# Fitting a minibinder to a helical face of a DUF1311 protein

How do you cover a surface whose greasy side chains lie among lysines and amides, without stranding those polar groups away from water? That is the problem posed by this largely helical site on a DUF1311 domain-containing protein from the Burkholderia cepacia complex.

Target sequence: MLYFLSIGAVEAAEPNCVRAESSQEIFECSRGAREGAVRAVTLSYKNLLNRIQMQYVNDAALGVDFSKLAASSHKYWVIHTEKDCRIEAFDIEPGTQAYETTVNHCVARKSVERTTYLDSLVR

Starting minibinder, 87 residues: DDIDTSKFTQEGLQAYLNFLIALASLDAEDVGPDDPEFQKALADFEKKTGVKVGDPNDPANENNPGYPSLRELVAFLASRPPKPPKQ

A model of the two together, with the target as the first chain:
């Protein structure tokens, strides 16, 4: 029975993000929001490449040209977003949870906006 | 770091599109380049185009013309926190 004394020590206990109150909970919730939004925008970008592939099935050279342009645009959007979110957090000490929380929310917000834009392309 | 596609066959162009989608899928699913579906798309791309993309897990391939740009693209699409500089 003694080997069960660590009952309830679940290493990945999810925070209650509806009522996140501590700075640790707020940080963890911001990381989750970023991860979800980044996954969604990456899926949106993948789906755009799929739509280009289908629309240009009879002109693969033009489809590749479009897809290379989309890839370049998305790469620069990622870089630009990272820099703008560091600007937004500039007056916060780097390496703190407050800094990372601010960056995470910024990236999440911009990722949602980008998703809307990408989903509008090649309809 | 654009791959020159001007000499690709139709089959090679299609393999390249599939490879770009597979690369975006790595990022969307938060999986590494050892993912079997990605490795199949990479192998098909290399076979049909003759372009050689170095093993992304092999540091010696950082100077391979195809290798650094593909790895960088995956990292940028993930929007992951930057790692400390190695130096």
């Amino acid at each position: 029975m003694l080997y069960f004394l660590s009952i309830g020590a679940v290493e990945a206990a999810e925070p209650n993000c509806v009522r996140a109150e501590s700075s640790q909970e707020i940080f963890e919730c911001s990381r989750g929001a970023r991860e979800g939004a980044v996954r969604a925008v990456t899926l949106s970008y993948k789906n755009l490449l799929n739509r280009i592939q289908m629309q240009y099935v009879n002109d693969a050279a033009l489809g590749v040209d479009f897809s290379k342009l989309a890839a370049s645009s998305h790469k620069y959007w990622v870089i630009h977003t990272e820099k703008d979110c560091r600007i937004e957090a500039f007056d916060i000490e780097p390496g703190t949870q407050a800094y990372e929380t601010t960056v995470n929310h910024c990236v999440a917000r911009k990722s949602v906006e980008r998703t809307t834009y990408l989903d509008s392309l090649v309809r | 770091d654009d791959i020159d596609t001007s000499k690709f066959t139709q089959e090679g162009l299609q393999a390249y599109l599939n490879f770009l989608i597979a690369l975006a899928s790595l990022d969307a699913e938060d999986v590494g380049p050892d993912d079997p579906e990605f490795q199949k798309a990479l192998a098909d791309f290399e076979k049909k185009t003759g372009v050689k993309v170095g093993d992304p897990n092999d540091p010696a391939n950082e100077n391979n013309p195809g290798y650094p740009s593909l790895r960088e693209l995956v990292a940028f699409l993930a929007s992951r926190p930057p790692k400390p500089p190695k130096q």

The binder meets the site mainly through its first helix. Each trial mutates the best design so far, called the parent. All structures and binding effects here are model predictions, and experiments might disagree.

## Trial 1: serine 25 to leucine

Against the parent, serine 25 to leucine is predicted to be far worse. The binder's Ser25 hydrogen-bonds to target Lys46, which leucine's side chain cannot do. Losing that bond may matter, but the mutant has no reliable placement to inspect. The parent stays.

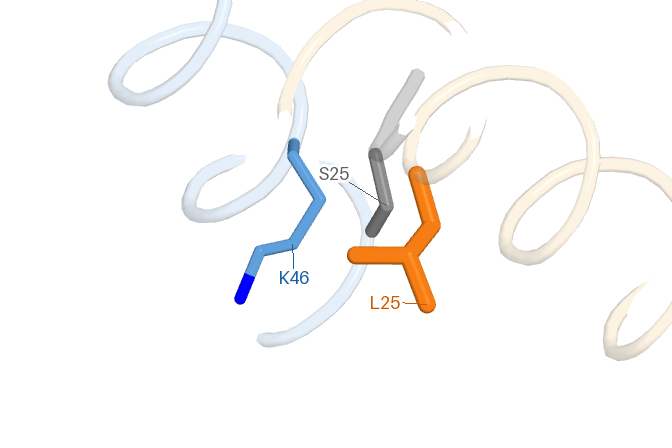
Serine 25 to leucine beside Lys46, with the old side chain gray, the new one orange and target residues blue. Each close-up shows one of several predicted models, with close polar atoms joined by dashes; the description keeps to bonds found in a majority of the models.

## Trial 2: leucine 17 to methionine

Leucine 17 to methionine is a large predicted gain for binding. Leu17 rests against target Val64, whereas Met17 also reaches Gln53, Ala60 and Gly63. A longer, unbranched chain plausibly settles into the room left by the small alanine and glycine. Although binder Thr5 loses touch with Val64, this becomes the parent.

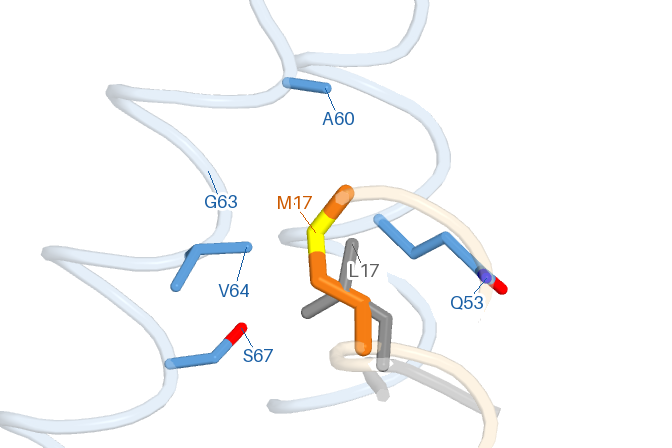
Leucine 17 to methionine among target Gln53, Ala60, Gly63, Val64 and Ser67.

## Trial 3: serine 25 to leucine, with Met17 present

If we introduce serine 25 to leucine now, we see essentially steady predicted binding. Both side chains lie against target Lys46, and binder Ala28 picks up target Leu43. In this parent Ser25 has no hydrogen bond to lose, which may explain the contrast with trial 1. We keep serine.

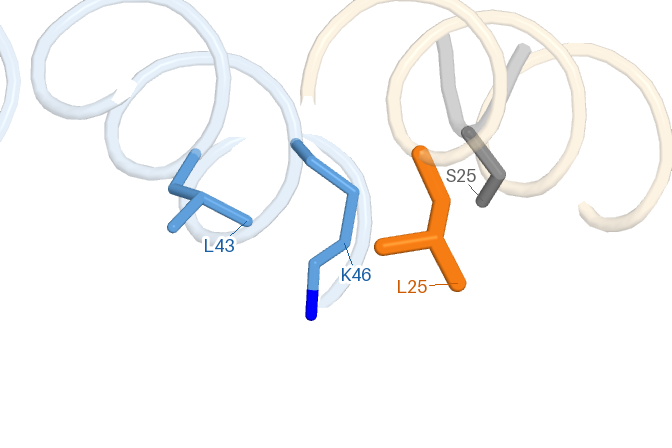
Serine 25 to leucine near target Leu43 and Lys46.

## Trial 4: leucine 13 to methionine

Compared with the parent, leucine 13 to methionine is computed to be about equivalent. The binder repositions, yet methionine covers the same target residues: Ala60, Ala61 and Val64. Either hydrophobic chain seems adequate, and leucine stays.

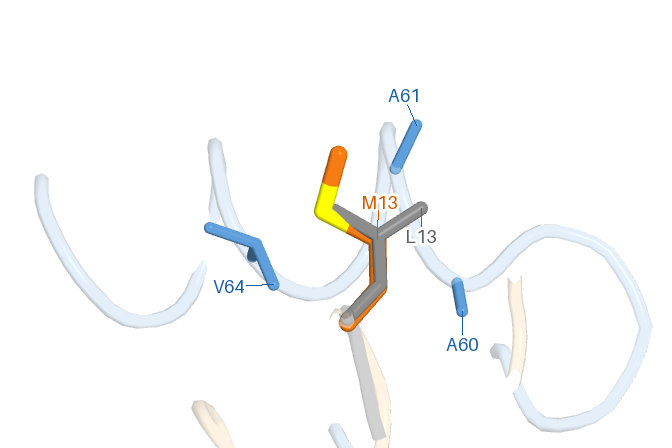
Leucine 13 to methionine by target Ala60, Ala61 and Val64.

## Trial 5: aspartate 1 to isoleucine, aspartate 27 to glutamate

Aspartate 1 to isoleucine with aspartate 27 to glutamate is predicted to be roughly binding-neutral. Asp1 has no lasting partner, and Ile1 only grazes target Lys68. As the binder shifts, Asp27's contact with target Thr42 becomes marginal for Glu27. Both positions appear peripheral, and neither mutation is kept.

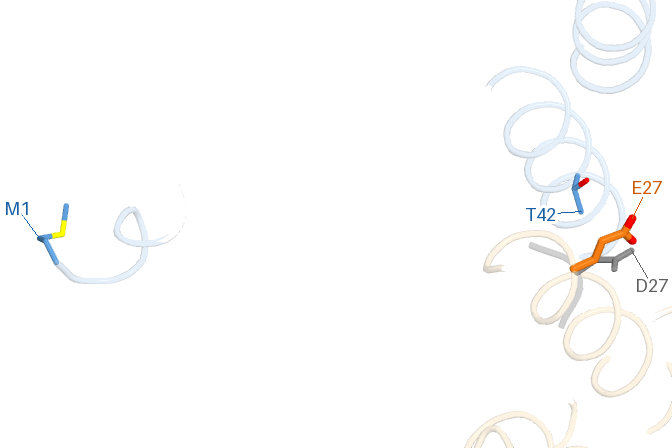
Aspartate 27 to glutamate with target Met1 and Thr42.

## Trial 6: methionine 17 to phenylalanine, asparagine 18 to glutamate

If we introduce methionine 17 to phenylalanine and asparagine 18 to glutamate, the model gives much looser binding. Phe17 retains target Gln53, Gly63 and Val64 but trades Ala60 for Ser67. Glu18 loses asparagine's hydrogen bond to Gln53 and finds no replacement. The binder moves, with Thr5 and Leu73 now meeting target Val64 and Lys75. The rigid ring, the lost bond or both could be responsible, and the pair is dropped.

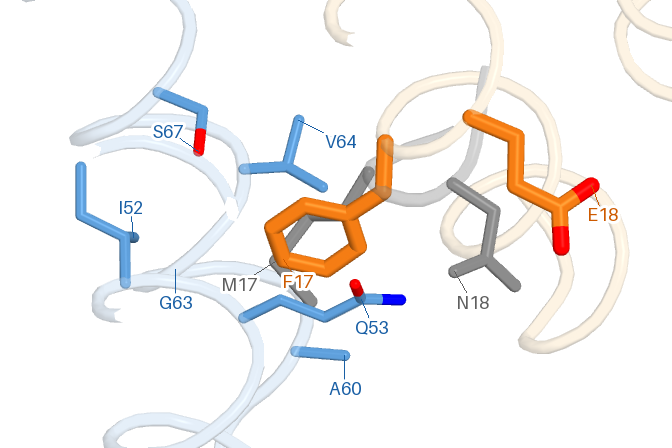
Methionine 17 to phenylalanine and asparagine 18 to glutamate near target Gln53, Ala60, Gly63, Val64 and Ser67.

## Trial 7: glutamate 29 to tryptophan, serine 79 to alanine

Against the parent, glutamate 29 to tryptophan with serine 79 to alanine is predicted to be worse. Trp29, like Glu29, merely brushes target Lys46, and Ala79 loses serine's faint contacts with target Val78 and Glu82. Removing a negative charge near Lys46 may hurt, though the mutations cannot be separated, and binder Glu72 gains a salt bridge to target Lys75. The parent stands.

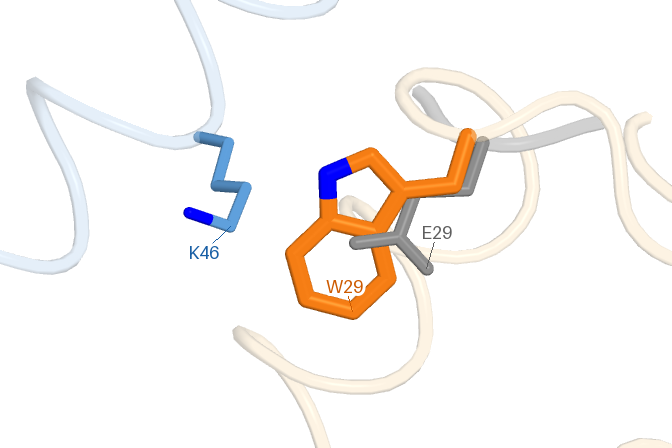
Glutamate 29 to tryptophan beside target Lys46.

## Trial 8: asparagine 18 to arginine, alanine 24 to leucine

Asparagine 18 to arginine with alanine 24 to leucine is a predicted gain for binding. Arg18 lies against target Gln53, where asparagine made a hydrogen bond. Ala24 touched target Tyr45 and Lys46, while Leu24 reaches Leu49, Ser67 and Ala71, a mostly nonpolar patch that should suit it.

The binder also resettles. Its Gln14 hydrogen-bonds to the backbone of target Val57, Tyr16 swaps packing against Lys68 for a hydrogen bond, Met17 adds Tyr56, and Leu13 leaves Ala60 and Val64. Credit belongs to the pair, and both mutations enter the new parent.

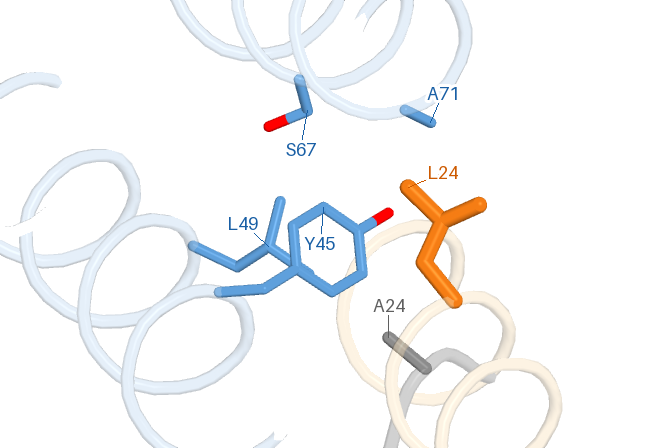
Alanine 24 to leucine among target Tyr45, Leu49, Ser67 and Ala71, with the old binder laid onto the new pose.

## Trial 9: glutamine 14 to methionine, leucine 24 to aspartate

If we introduce glutamine 14 to methionine and leucine 24 to aspartate, we see far looser predicted binding, with no dependable arrangement of the complex. Methionine cannot reproduce glutamine's bond to the target's Val57 backbone, and aspartate would bring a charge to the patch around Leu49. Either could be costly, and neither is kept.

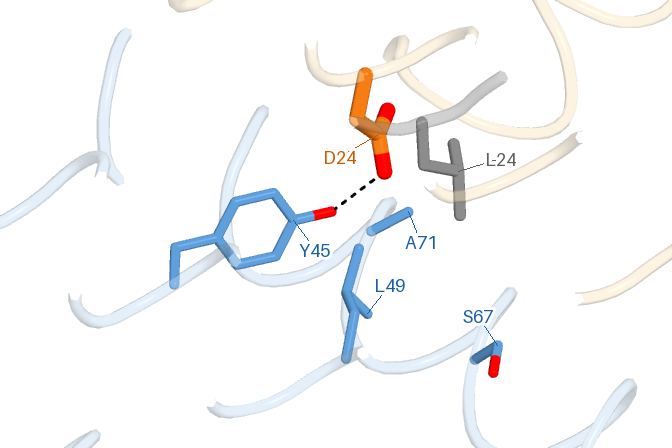
Leucine 24 to aspartate near target Tyr45, Leu49, Ser67 and Ala71.

## Trial 10: serine 69 to alanine

Relative to the parent, serine 69 to alanine is computed to be worse. Neither side chain, in the binder's fourth helix, steadily touches the target. Binder Phe76 gains target Lys75 and Ser25 loses Lys46, but these changes offer no clear explanation. Serine stays.

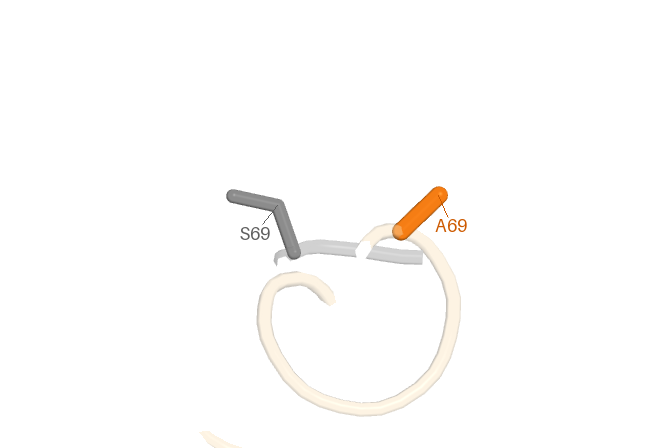
Serine 69 to alanine, with no target residue close enough to draw.

## Trial 11: isoleucine 21 to alanine

Isoleucine 21 to alanine is a large predicted loss for binding. Ile21 sits against target Leu49 and Gln53 in the middle of the interface, and the mutant cannot be placed with confidence. A methyl group probably covers too little of this surface, so isoleucine remains.

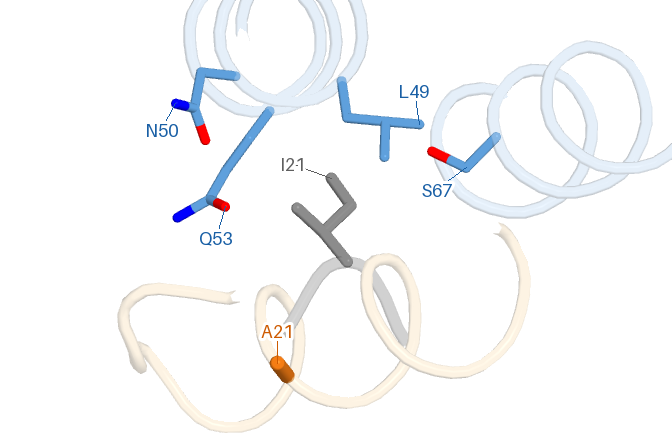
Isoleucine 21 to alanine near target Leu49, Asn50, Gln53 and Ser67, with the variant laid onto the parent's pose.

## Trial 12: alanine 15 to valine

If we introduce alanine 15 to valine, the model gives much looser binding. Neither residue holds a target contact, but neighbouring Tyr16 loses its hydrogen bond to target Lys68. Valine's branching suits helices less well than alanine and may disturb this one, though the contacts do not establish that. We keep alanine.

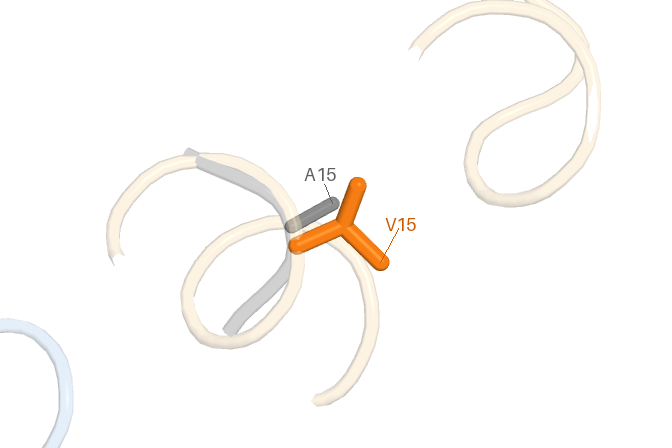
Alanine 15 to valine, with no target residue near enough to show.

## Trial 13: methionine 17 to tyrosine

Against the parent, methionine 17 to tyrosine is predicted to be far worse. Met17 nestles among target Gln53, Tyr56, Ala60, Gly63 and Val64, while the tyrosine version finds no convincing fit. Taken with the leucine and phenylalanine results, this suggests a recess that prefers a long, flexible chain. Methionine stays.

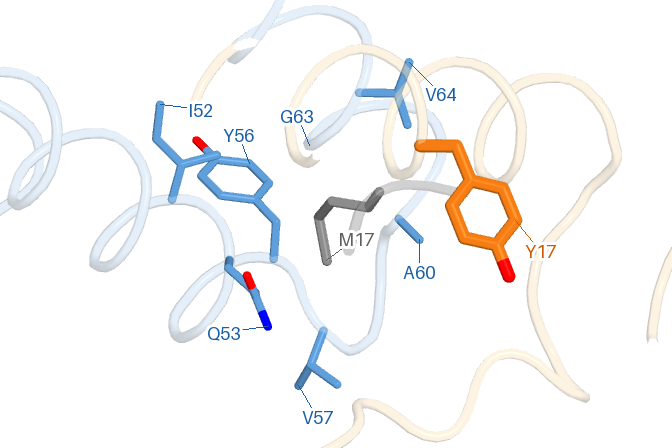
Methionine 17 to tyrosine among target Gln53, Tyr56, Ala60, Gly63 and Val64, with the variant laid onto the parent's pose.

## Trial 14: isoleucine 21 to alanine, leucine 24 to alanine

Isoleucine 21 to alanine with leucine 24 to alanine is a predicted loss for binding. Ala21 only skims target Leu49, Asn50 and Gln53, and Ala24 leaves leucine's patch for Tyr45 and Lys46. The binder slides, restoring Leu13 to target Ala60 and Val64 but costing Leu20 its hold on Val64 and Lys68, and Tyr16 its hydrogen bond. This resettling may explain why the loss is milder than with Ala21 alone. The parent stands.

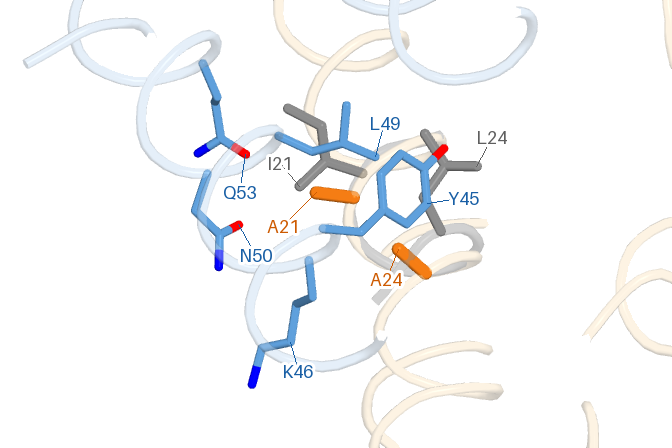
Leucine 24 and isoleucine 21 to alanine near target Tyr45, Lys46, Leu49, Asn50 and Gln53, with the old binder laid onto the new pose.

## Trial 15: leucine 13 to arginine, tyrosine 16 to arginine

If we introduce leucine 13 to arginine and tyrosine 16 to arginine, we see far looser predicted binding and no trustworthy placement. Leu13 covers target Ala61, and Tyr16 covers Val64 while bonding to Lys68. Positive charges plausibly suit neither the nonpolar surface nor the lysine, though we cannot apportion the blame. Both are discarded.

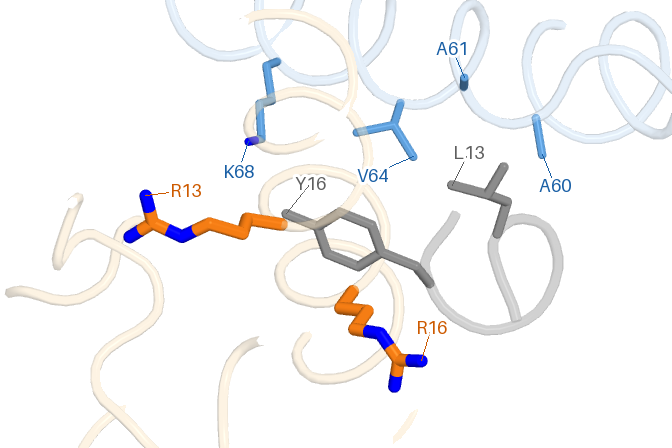
Leucine 13 and tyrosine 16 to arginine near target Ala60, Ala61, Val64 and Lys68, with the variant laid onto the parent's pose.

## Trial 16: alanine 28 to leucine

Compared with the parent, alanine 28 to leucine is computed to be far worse. Ala28 touches target Tyr45, whereas Leu28 meets Thr42, Leu43 and Lys46 and forms a backbone hydrogen bond with Arg39. The binder shifts, and its Ile3 and Gln10 gain contacts, but Tyr16 loses its bond to target Lys68, Met17 loses Tyr56 and Leu20 loses Val64. The added bulk seems to pry the helix from a better seat, so alanine stays.

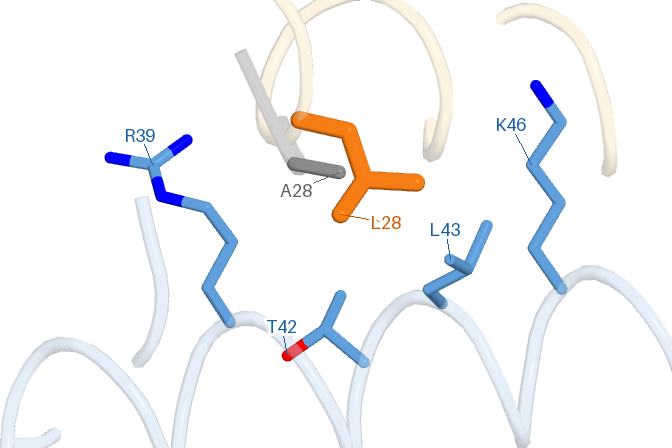
Alanine 28 to leucine among target Arg39, Thr42, Leu43 and Lys46, with the old binder laid onto the new pose.

## Trial 17: glycine 12 to glutamate, isoleucine 21 to alanine

Glycine 12 to glutamate with isoleucine 21 to alanine is a predicted loss for binding. Position 12 has no steady target partner either way. Ala21 keeps target Gln53 but loses Leu49, and Leu24 loses Ser67, while binder Leu13, Gln14 and Met17 gain Ala60, Val57 and Ile52 respectively. Glutamate, a better helix former than glycine, may soften the loss seen with Ala21 alone. Neither mutation is kept.

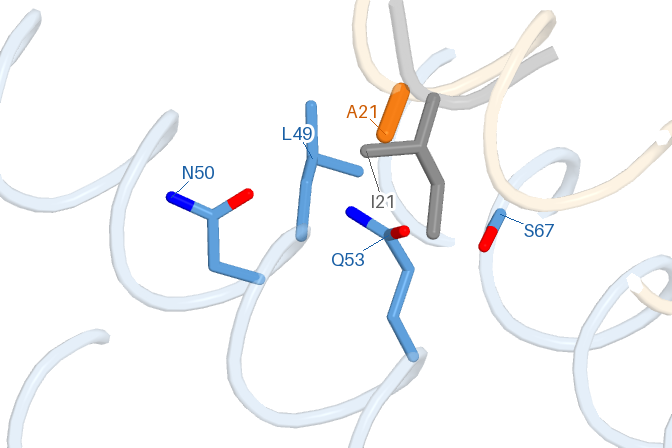
Isoleucine 21 to alanine near target Leu49, Asn50, Gln53 and Ser67.

## The overall best design

The best design comes from trial 8 and carries leucine 17 to methionine, asparagine 18 to arginine and alanine 24 to leucine. It is predicted to bind far better than the start, with a confidently modelled interface.

Final sequence: DDIDTSKFTQEGLQAYMRFLIALLSLDAEDVGPDDPEFQKALADFEKKTGVKVGDPNDPANENNPGYPSLRELVAFLASRPPKPPKQ

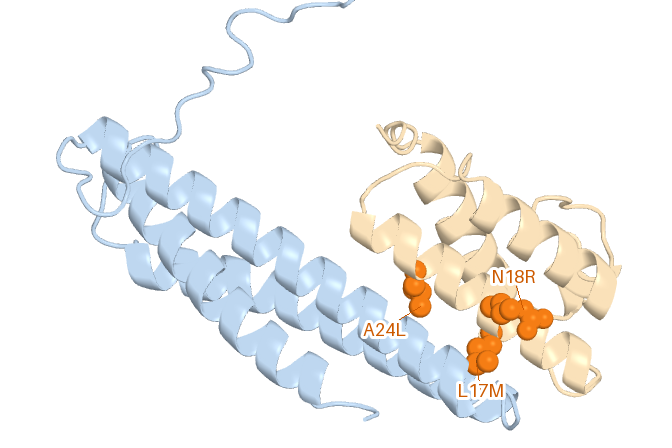
The final complex, with the target pale blue, the binder pale orange and side chains that differ from the start as orange spheres.

## What this target wants

The predictions favor a hydrophobic stripe along the binder's first helix. Position 17 does best with flexible methionine beside target Ala60 and Gly63, and position 21 with isoleucine's bulk against Leu49. Leu24 extends the stripe toward Ala71, though its gain comes together with Arg18. Leu20 covers Val64, and position 13 accepts leucine or, in the parent tested, methionine.

Polar partners line the edges of the modelled interface: binder Gln14 bonds to the target's Val57 backbone, Tyr16 and Asp2 engage Lys68, and Glu29 forms a salt bridge with Lys46.

The predictions argue against aromatic rings at 17, alanine at 21, extra bulk at 28 and, on evidence from paired mutations, charges at 13, 16 and 24. They also favor keeping Ala15 and Ser69, although neither holds the target directly.